Scientist: The target is an ArsR family transcriptional regulator from Betaproteobacteria: MSELFEEVANYFSLLCEPTRLKILYAVCNGERSVGDIVNEVESTQANVSRQINMLYRAKILARRKEGTQVYYRVDDEKTVDLCKAVCGRVAAQIGMPSPVVQLPVVAPKRRVAAR

The starting design is a 69-residue minibinder: SSPEVQRAARILIGMFKKTAKTLGLEVAIHLPEAIVNRIEKVFDSPKSKELVAILEGFLDELKEEFRNQ

Modelled complex:
């Protein structure tokens, strides 16, 4: 049973990093390329790629290759549900709106940035 | 069930109950669901299955309590 608590602690450590939480929010509504995730998370490509790989190796994210592009999606839906629930509650407690990710369903030429 | 499994279940259930008090019952239901799912992905032993069964029983009680509010 000591392996159990080590594994549970490792699991929490995967979630205790702001960039990884932002990545989960970026992909929670559908698969995304690494480039799209980097743009949304607003961090360096090297850091985002490292964080994505940690989530992929832990089987929280899955990936799909299409031609030269690699797309990531949620594999562990219960982990993402937990993160959304906790982040939503914390946001309400501190008076901030929950993070929202909108999937592109329209041509991106006329995306209006809103705050 | 083995004393080792019973002790692990008691510790985890204690954590789940503290989460329910701190973050509310609706949010707290997600934590045991995520933990059970992770245990099942990583472990495949009689003791881990016994632990999962205990935690799922607690989760069912937690969900019933939420519905009755």
């Amino acid at each position: 049973m000591s392996e159990l608590f080590e594994e549970v602690a490792n699991y929490f450590s995967l979630l205790c990093e702001p960039t990884r939480l932002k990545i989960l929010y970026a992909v929670c509504n559908g698969e995304r390329s690494v480039g799209d995730i980097v743009n949304e998370v607003e961090s360096t490509q090297a850091n985002v790629s490292r964080q994505i790989n940690m989530l992929y190796r832990a089987k929280i994210l899955a990936r799909r290759k299409e031609g030269t592009q690699v797309y990531y999606r949620v594999d562990d839906e219960k982990t993402v549900d937990l993160c959304k629930a906790v982040c939503g509650r914390v946001a309400a407690q501190i008076g901030m709106p929950s993070p929202v990710v909108q999937l592109p369903v329209v041509a991106p030429k006329r995306r209006v940035a809103a705050r | 069930s083995s004393p080792e499994v019973q002790r692990a279940a008691r510790i985890l259930i204690g954590m789940f109950k503290k989460t329910a008090k701190t973050l509310g019952l609706e949010v707290a239901i997600h934590l045991p669901e995520a933990i059970v799912n992770r245990i099942e992905k990583v472990f495949d032993s009689p003791k881990s299955k016994e632990l999962v069964a205990i935690l799922e029983g607690f989760l069912d009680e937690l969900k019933e309590e939420f519905r009755n509010q």

Where does it sit?

Colleague: On a mostly helical surface. The binder's first helix lies against target Met1, Phe5 and Phe12. Its second runs from target Arg89 past Leu82, Asp76 and Tyr11 to Glu7, while the following loop and third helix reach target Leu4. All structures and binding outcomes here are computed, and none is measured.

Scientist: The starting design is our incumbent, the best so far. I11L with A34S: good idea or bad idea for binding?

Colleague: Bad idea; predicted binding drops sharply. In the incumbent, binder Ile11 rests on target Phe5, and binder Ala34 sits against target Lys78 and Leu82. The mutant has no dependable placement. Leucine changes the branching and serine puts a hydroxyl beside a greasy surface, so either could be responsible.

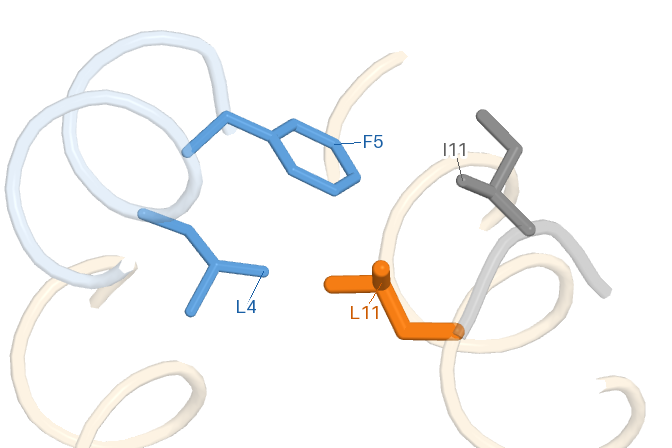
I11L overlaid on the incumbent's pose near target Leu4 and Phe5, with the old side chain gray, the new one orange and target residues blue. These views use one predicted model apiece and draw its polar contacts as dashes; some don't hold up in repeat predictions, and the text doesn't count them.

Scientist: Does V42F with V52I leave affinity intact?

Colleague: No, predicted affinity falls a long way. Binder Val42 lies against target Glu7, while binder Val52 has no lasting target contact. Both edits add hydrophobic bulk, but the mutant's position is too uncertain to show what either does.

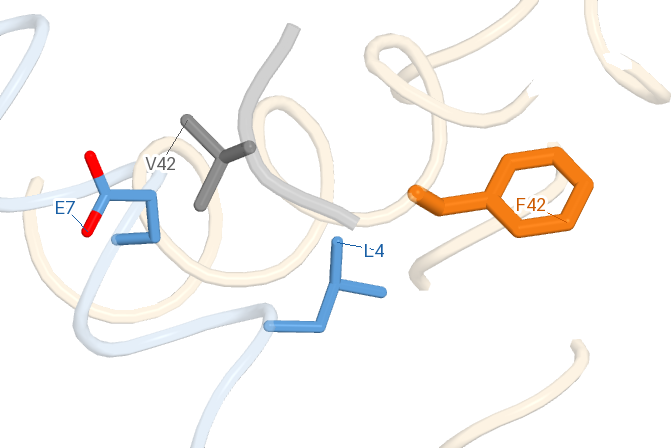
V42F overlaid on the incumbent's pose, with target Leu4 and Glu7.

Scientist: Is D44N likely to hurt the interaction?

Colleague: Yes, it is predicted to hurt badly. Binder Asp44 is a loop residue with no regular hold on the target, yet the mutant fails to dock convincingly. The contacts don't explain it. Perhaps the loop depends on that negative charge.

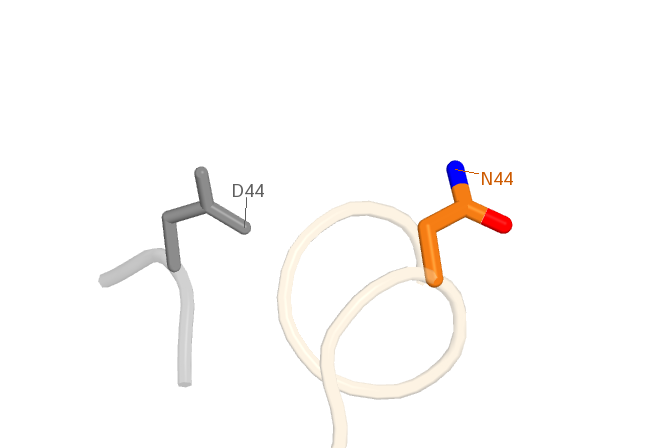
D44N overlaid on the incumbent's pose, with no target residue near enough to draw.

Scientist: Describe the change in predicted affinity from L12Y with H30D.

Colleague: It falls steeply, and no clear binding arrangement emerges. Binder Leu12 normally meets target Phe5, and binder His30 lies across target Asp81, Leu82 and Ala85. An aspartate there might repel target Asp81, and tyrosine might crowd Phe5, but the pair doesn't separate those possibilities.

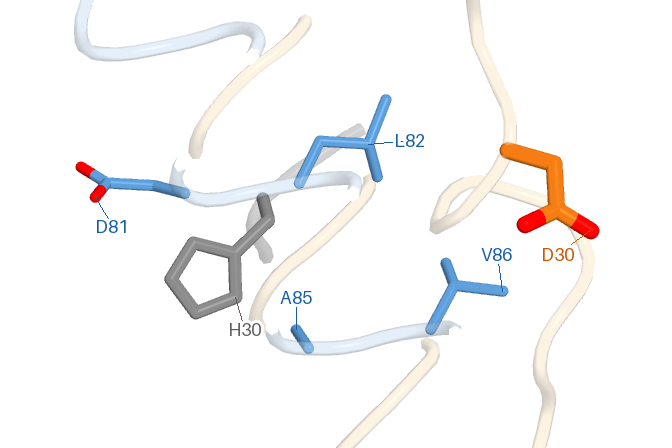
H30D overlaid on the incumbent's pose, with target Asp81, Leu82, Ala85 and Val86.

Scientist: Would V42F alone tighten or loosen the grip?

Colleague: Loosen it greatly, the prediction says. The binder again has no settled position, so this edit suffices without V52I. Valine leans on target Glu7, and phenylalanine offers that polar neighborhood no hydrogen bond, though that is only a possible cause.

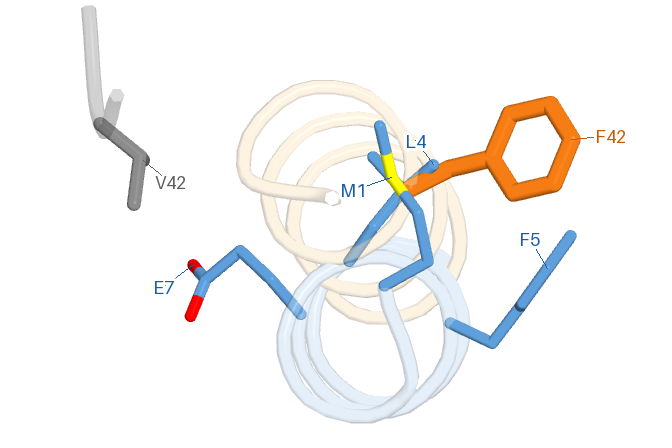
V42F overlaid on the incumbent's pose, with target Met1, Leu4, Phe5 and Glu7.

Scientist: Relative to the incumbent, would L23F with V27A be expected to raise or lower binding?

Colleague: Lower it, most likely. Binder Leu23 only grazes target Arg89 and Gln93, whereas Phe23 lies against Arg89 and hydrogen-bonds to it through its own backbone. But binder Val27 covers target Ala85, Val86 and Arg89, and Ala27 merely brushes Ala85. I infer that the lost coverage outweighs the gain.

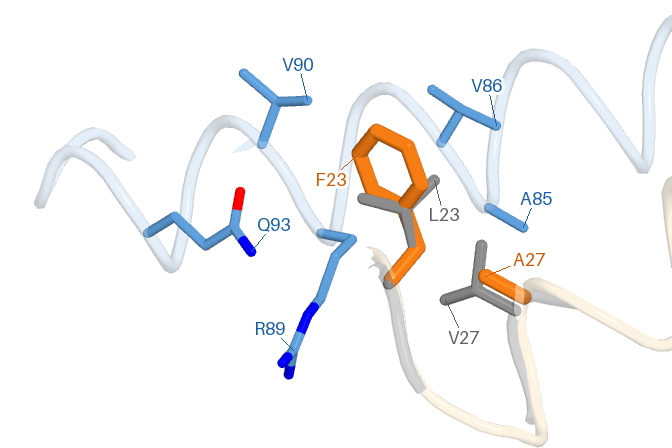
L23F and V27A, with the old binder overlaid on the new pose, near target Ala85, Val86, Arg89, Val90 and Gln93.

Scientist: R38V with I39Y: good idea or bad?

Colleague: Bad; computed binding plunges, leaving no trustworthy pose. Binder Arg38 lies along target Tyr11, hydrogen-bonds to the backbone of target Ala58 and forms a salt bridge with target Asp76. Valine has neither the reach nor the charge for that. Binder Ile39 also trades its fit against target Leu4 for a larger ring, so the cause may be shared.

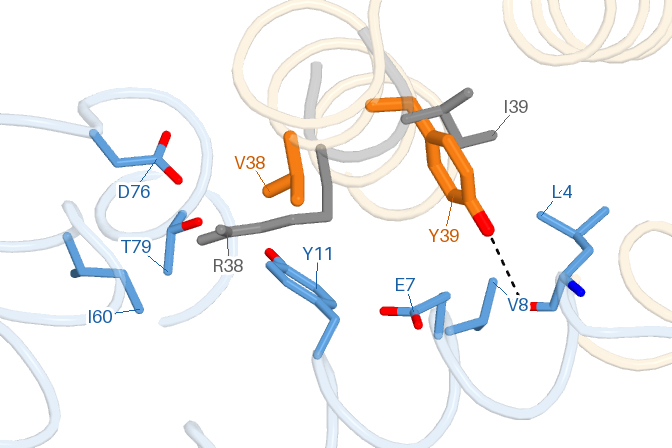
R38V and I39Y, with target residues including Leu4, Tyr11 and Asp76.

Scientist: Does affinity survive L23A with F43E?

Colleague: No, it is predicted to drop heavily, and the docking becomes unreliable. Binder Phe43 covers target Glu3, Leu4 and Glu7, so glutamate would replace a hydrophobic ring with an acid between acids. That seems the likelier culprit, though shortening binder Leu23 may contribute.

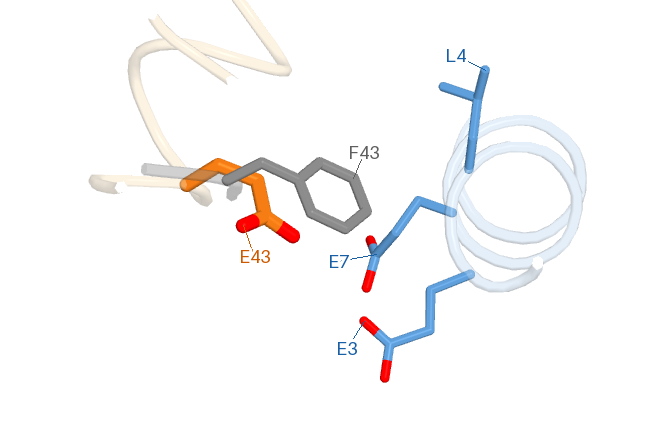
F43E, with target Glu3, Leu4 and Glu7.

Scientist: Should I expect S2N to hurt?

Colleague: Yes, severely, according to the prediction. Binder Ser2 sits at the chain's tip without a consistent target contact, yet the mutant finds no firm placement. No contact accounts for this. The starting pose may simply be fragile, which is a reason to read these losses cautiously.

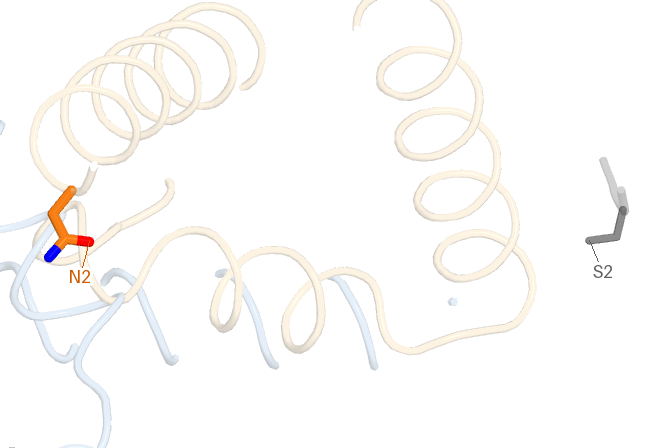
S2N overlaid on the incumbent's pose, with no target residue close enough to show.

Scientist: What happens to predicted affinity with E33D and I35F?

Colleague: It falls a great deal, and where the binder sits becomes unclear. Binder Glu33 just reaches target Lys78, and aspartate is shorter. Binder Ile35 nestles against target Tyr11 and Phe12, where another ring may not fit. Neither edit is isolated.

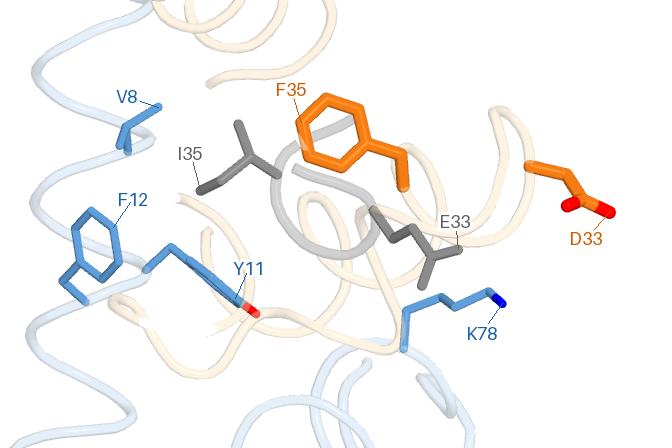
I35F and E33D overlaid on the incumbent's pose, with target Val8, Tyr11, Phe12 and Lys78.

Scientist: Would P32V tighten or loosen the grip?

Colleague: Tighten it greatly, in the prediction, and this mutant becomes the incumbent. Neither proline nor valine at binder position 32 keeps contact with the target. Next door, however, binder Glu33 gains a salt bridge with target Lys78. Binder Glu4 stops resting on target Met1, and binder Lys41 loses its hydrogen bond to the backbone of target Lys59. Proline lacks the amide hydrogen a regular helix uses, so replacing it plausibly steadies the second helix, which carries much of the interface.

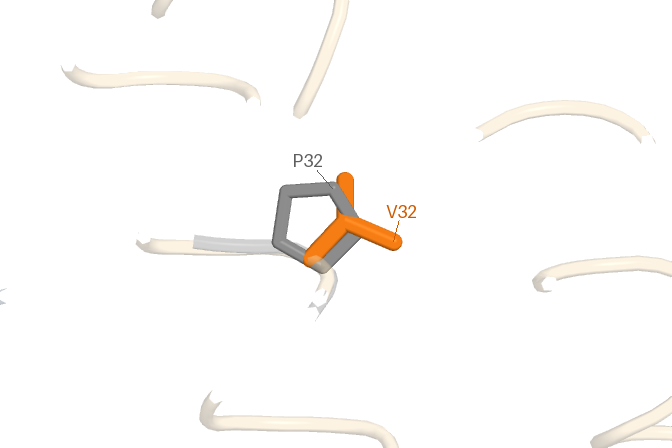
P32V, with no target residue within drawing range.

Scientist: Against this incumbent, would E50K be expected to raise or lower binding?

Colleague: Neither; it would likely leave binding about the same. Binder position 50, on the third helix, has no persistent target contact with either charge, which probably explains the tolerance. The incumbent stays.

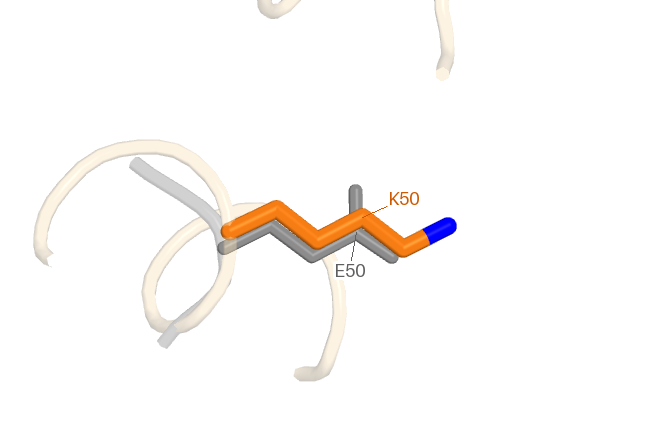
E50K, with no target residue near enough to appear.

Scientist: And I11V, good idea or bad?

Colleague: Neither, really. Predicted binding holds steady. Binder Val11 still meets target Phe5, so isoleucine's extra carbon appears dispensable. Binder Glu4 also rests on target Met1 and hydrogen-bonds to its backbone, without evident benefit. The edit isn't carried forward.

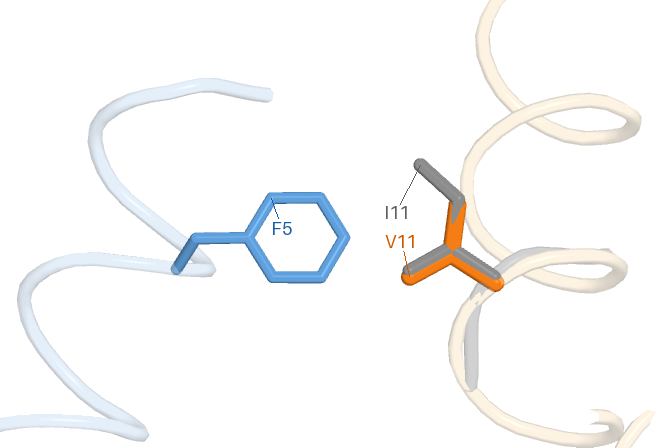
I11V, with target Phe5.

Scientist: Does V27W with R38N leave affinity intact?

Colleague: No, modelled affinity drops sharply, with no credible docking. Tryptophan may be too large for binder Val27's place against target Ala85, Val86 and Arg89. Asparagine at binder position 38 is polar, but short and neutral, so it cannot keep the salt bridge to target Asp76. Either could explain the loss.

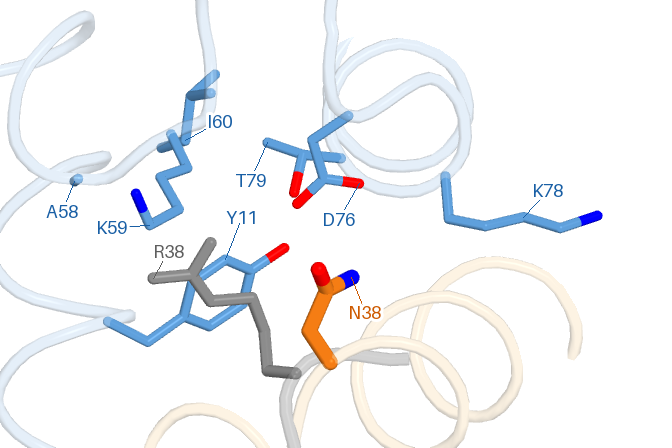
R38N overlaid on the incumbent's pose, with target residues including Tyr11, Ala58 and Asp76.

Scientist: Is A34E likely to harm the interaction?

Colleague: Yes, the predicted harm is large, and the pose becomes uncertain. Although target Lys78 could in principle welcome an acid, binder Ala34 sits close against both it and target Leu82. With the earlier serine mutant in mind, I infer that this spot prefers something small and nonpolar, though only glutamate is tested alone.

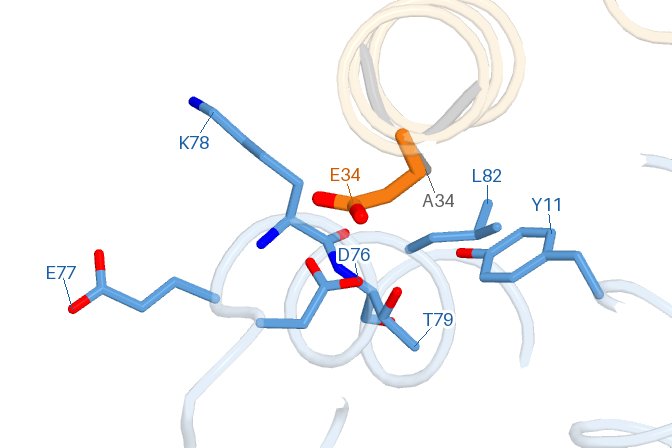
A34E overlaid on the incumbent's pose, with target residues including Asp76, Lys78 and Leu82.

Scientist: Describe the change in predicted affinity from V42Y with L59A.

Colleague: It rises, and this mutant becomes the incumbent, retaining P32V. Binder Tyr42 keeps valine's contact with target Glu7 and adds a hydrogen bond to the backbone of target Ala58. Binder Lys41 now leans on target Lys59, and binder Glu4 lies against target Met1 and bonds to its backbone. Binder position 59 has no stable target contact before or after.

So a ring can fit at position 42, and the hydroxyl may be what phenylalanine lacks. But V42F is tested with binder Pro32 still present, and L59A could act through the fold, so tyrosine can't take sole credit.

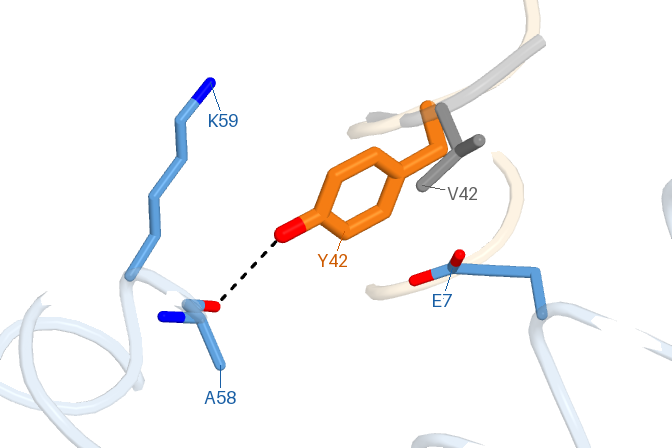
V42Y, with target Glu7, Ala58 and Lys59.

Scientist: Would E26D with L51N tighten or loosen the grip?

Colleague: Loosen it considerably, by the prediction, so the incumbent stays. Binder Asp26 gains a salt bridge to target Arg89 that glutamate lacks, and binder Asn51 still touches target Leu4, but with a polar group replacing leucine. Binder Ile35 picks up target Val8, and binder Tyr42 shifts from target Glu7 to Lys59. Binder Lys41 loses target Lys59, and binder Glu4 loses its hydrogen bond to target Met1. Poorer hydrophobic packing at position 51 may drive this rearrangement, though the edits come together.

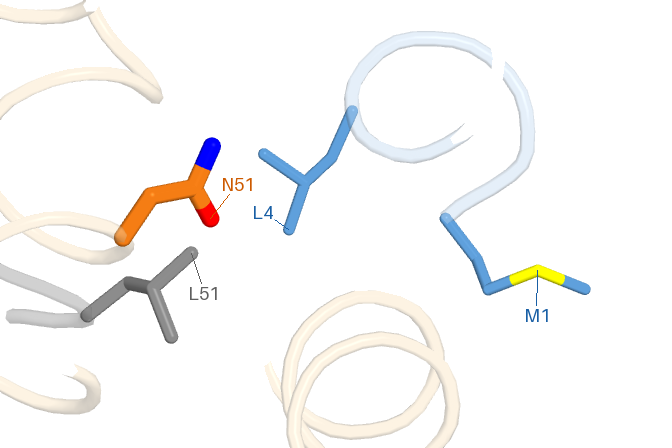
L51N, with target Met1 and Leu4.

Scientist: Which design comes out best overall?

Colleague: The one carrying P32V, V42Y and L59A. Its modelled interface is confident, and it is predicted to bind far better than the start: SSPEVQRAARILIGMFKKTAKTLGLEVAIHLVEAIVNRIEKYFDSPKSKELVAILEGFADELKEEFRNQ

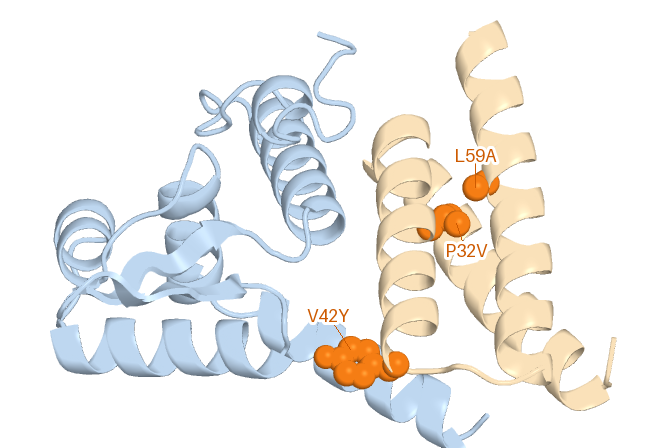
The whole final complex, with the target pale blue, the binder pale orange and side chains that differ from the start as orange spheres.

Scientist: So what does this target want from a binder?

Colleague: The predictions favor a well-fitted hydrophobic face on a second helix with valine in place of Pro32. Binder Ala8, Ile11, Leu12 and Met15 together cover target Phe5 and Phe12, with valine also acceptable at 11. Binder Leu31 and Ile35 meet target Phe12, while Ile39, Phe43 and Leu51 surround target Leu4. Position 27 appears to want a medium nonpolar side chain against target Ala85 and Val86, and position 34 a small one against target Leu82.

Around that face, they favor binder Arg38 reaching target Asp76 and the Ala58 backbone, Asn37 bonding to target Asp76, Glu33 pairing with target Lys78, and Tyr42 bonding to the same Ala58 backbone. The backbones of binder Thr22 and Leu23 hold target Gln93 and Arg89.

They argue against an acid at 34 and, on the starting scaffold, phenylalanine at 42 or asparagine at 2 or 44. More tentatively, because these edits come in pairs, they disfavor acids at 30 and 43, shorter side chains at 38, much smaller or larger ones at 27, and a polar residue at 51.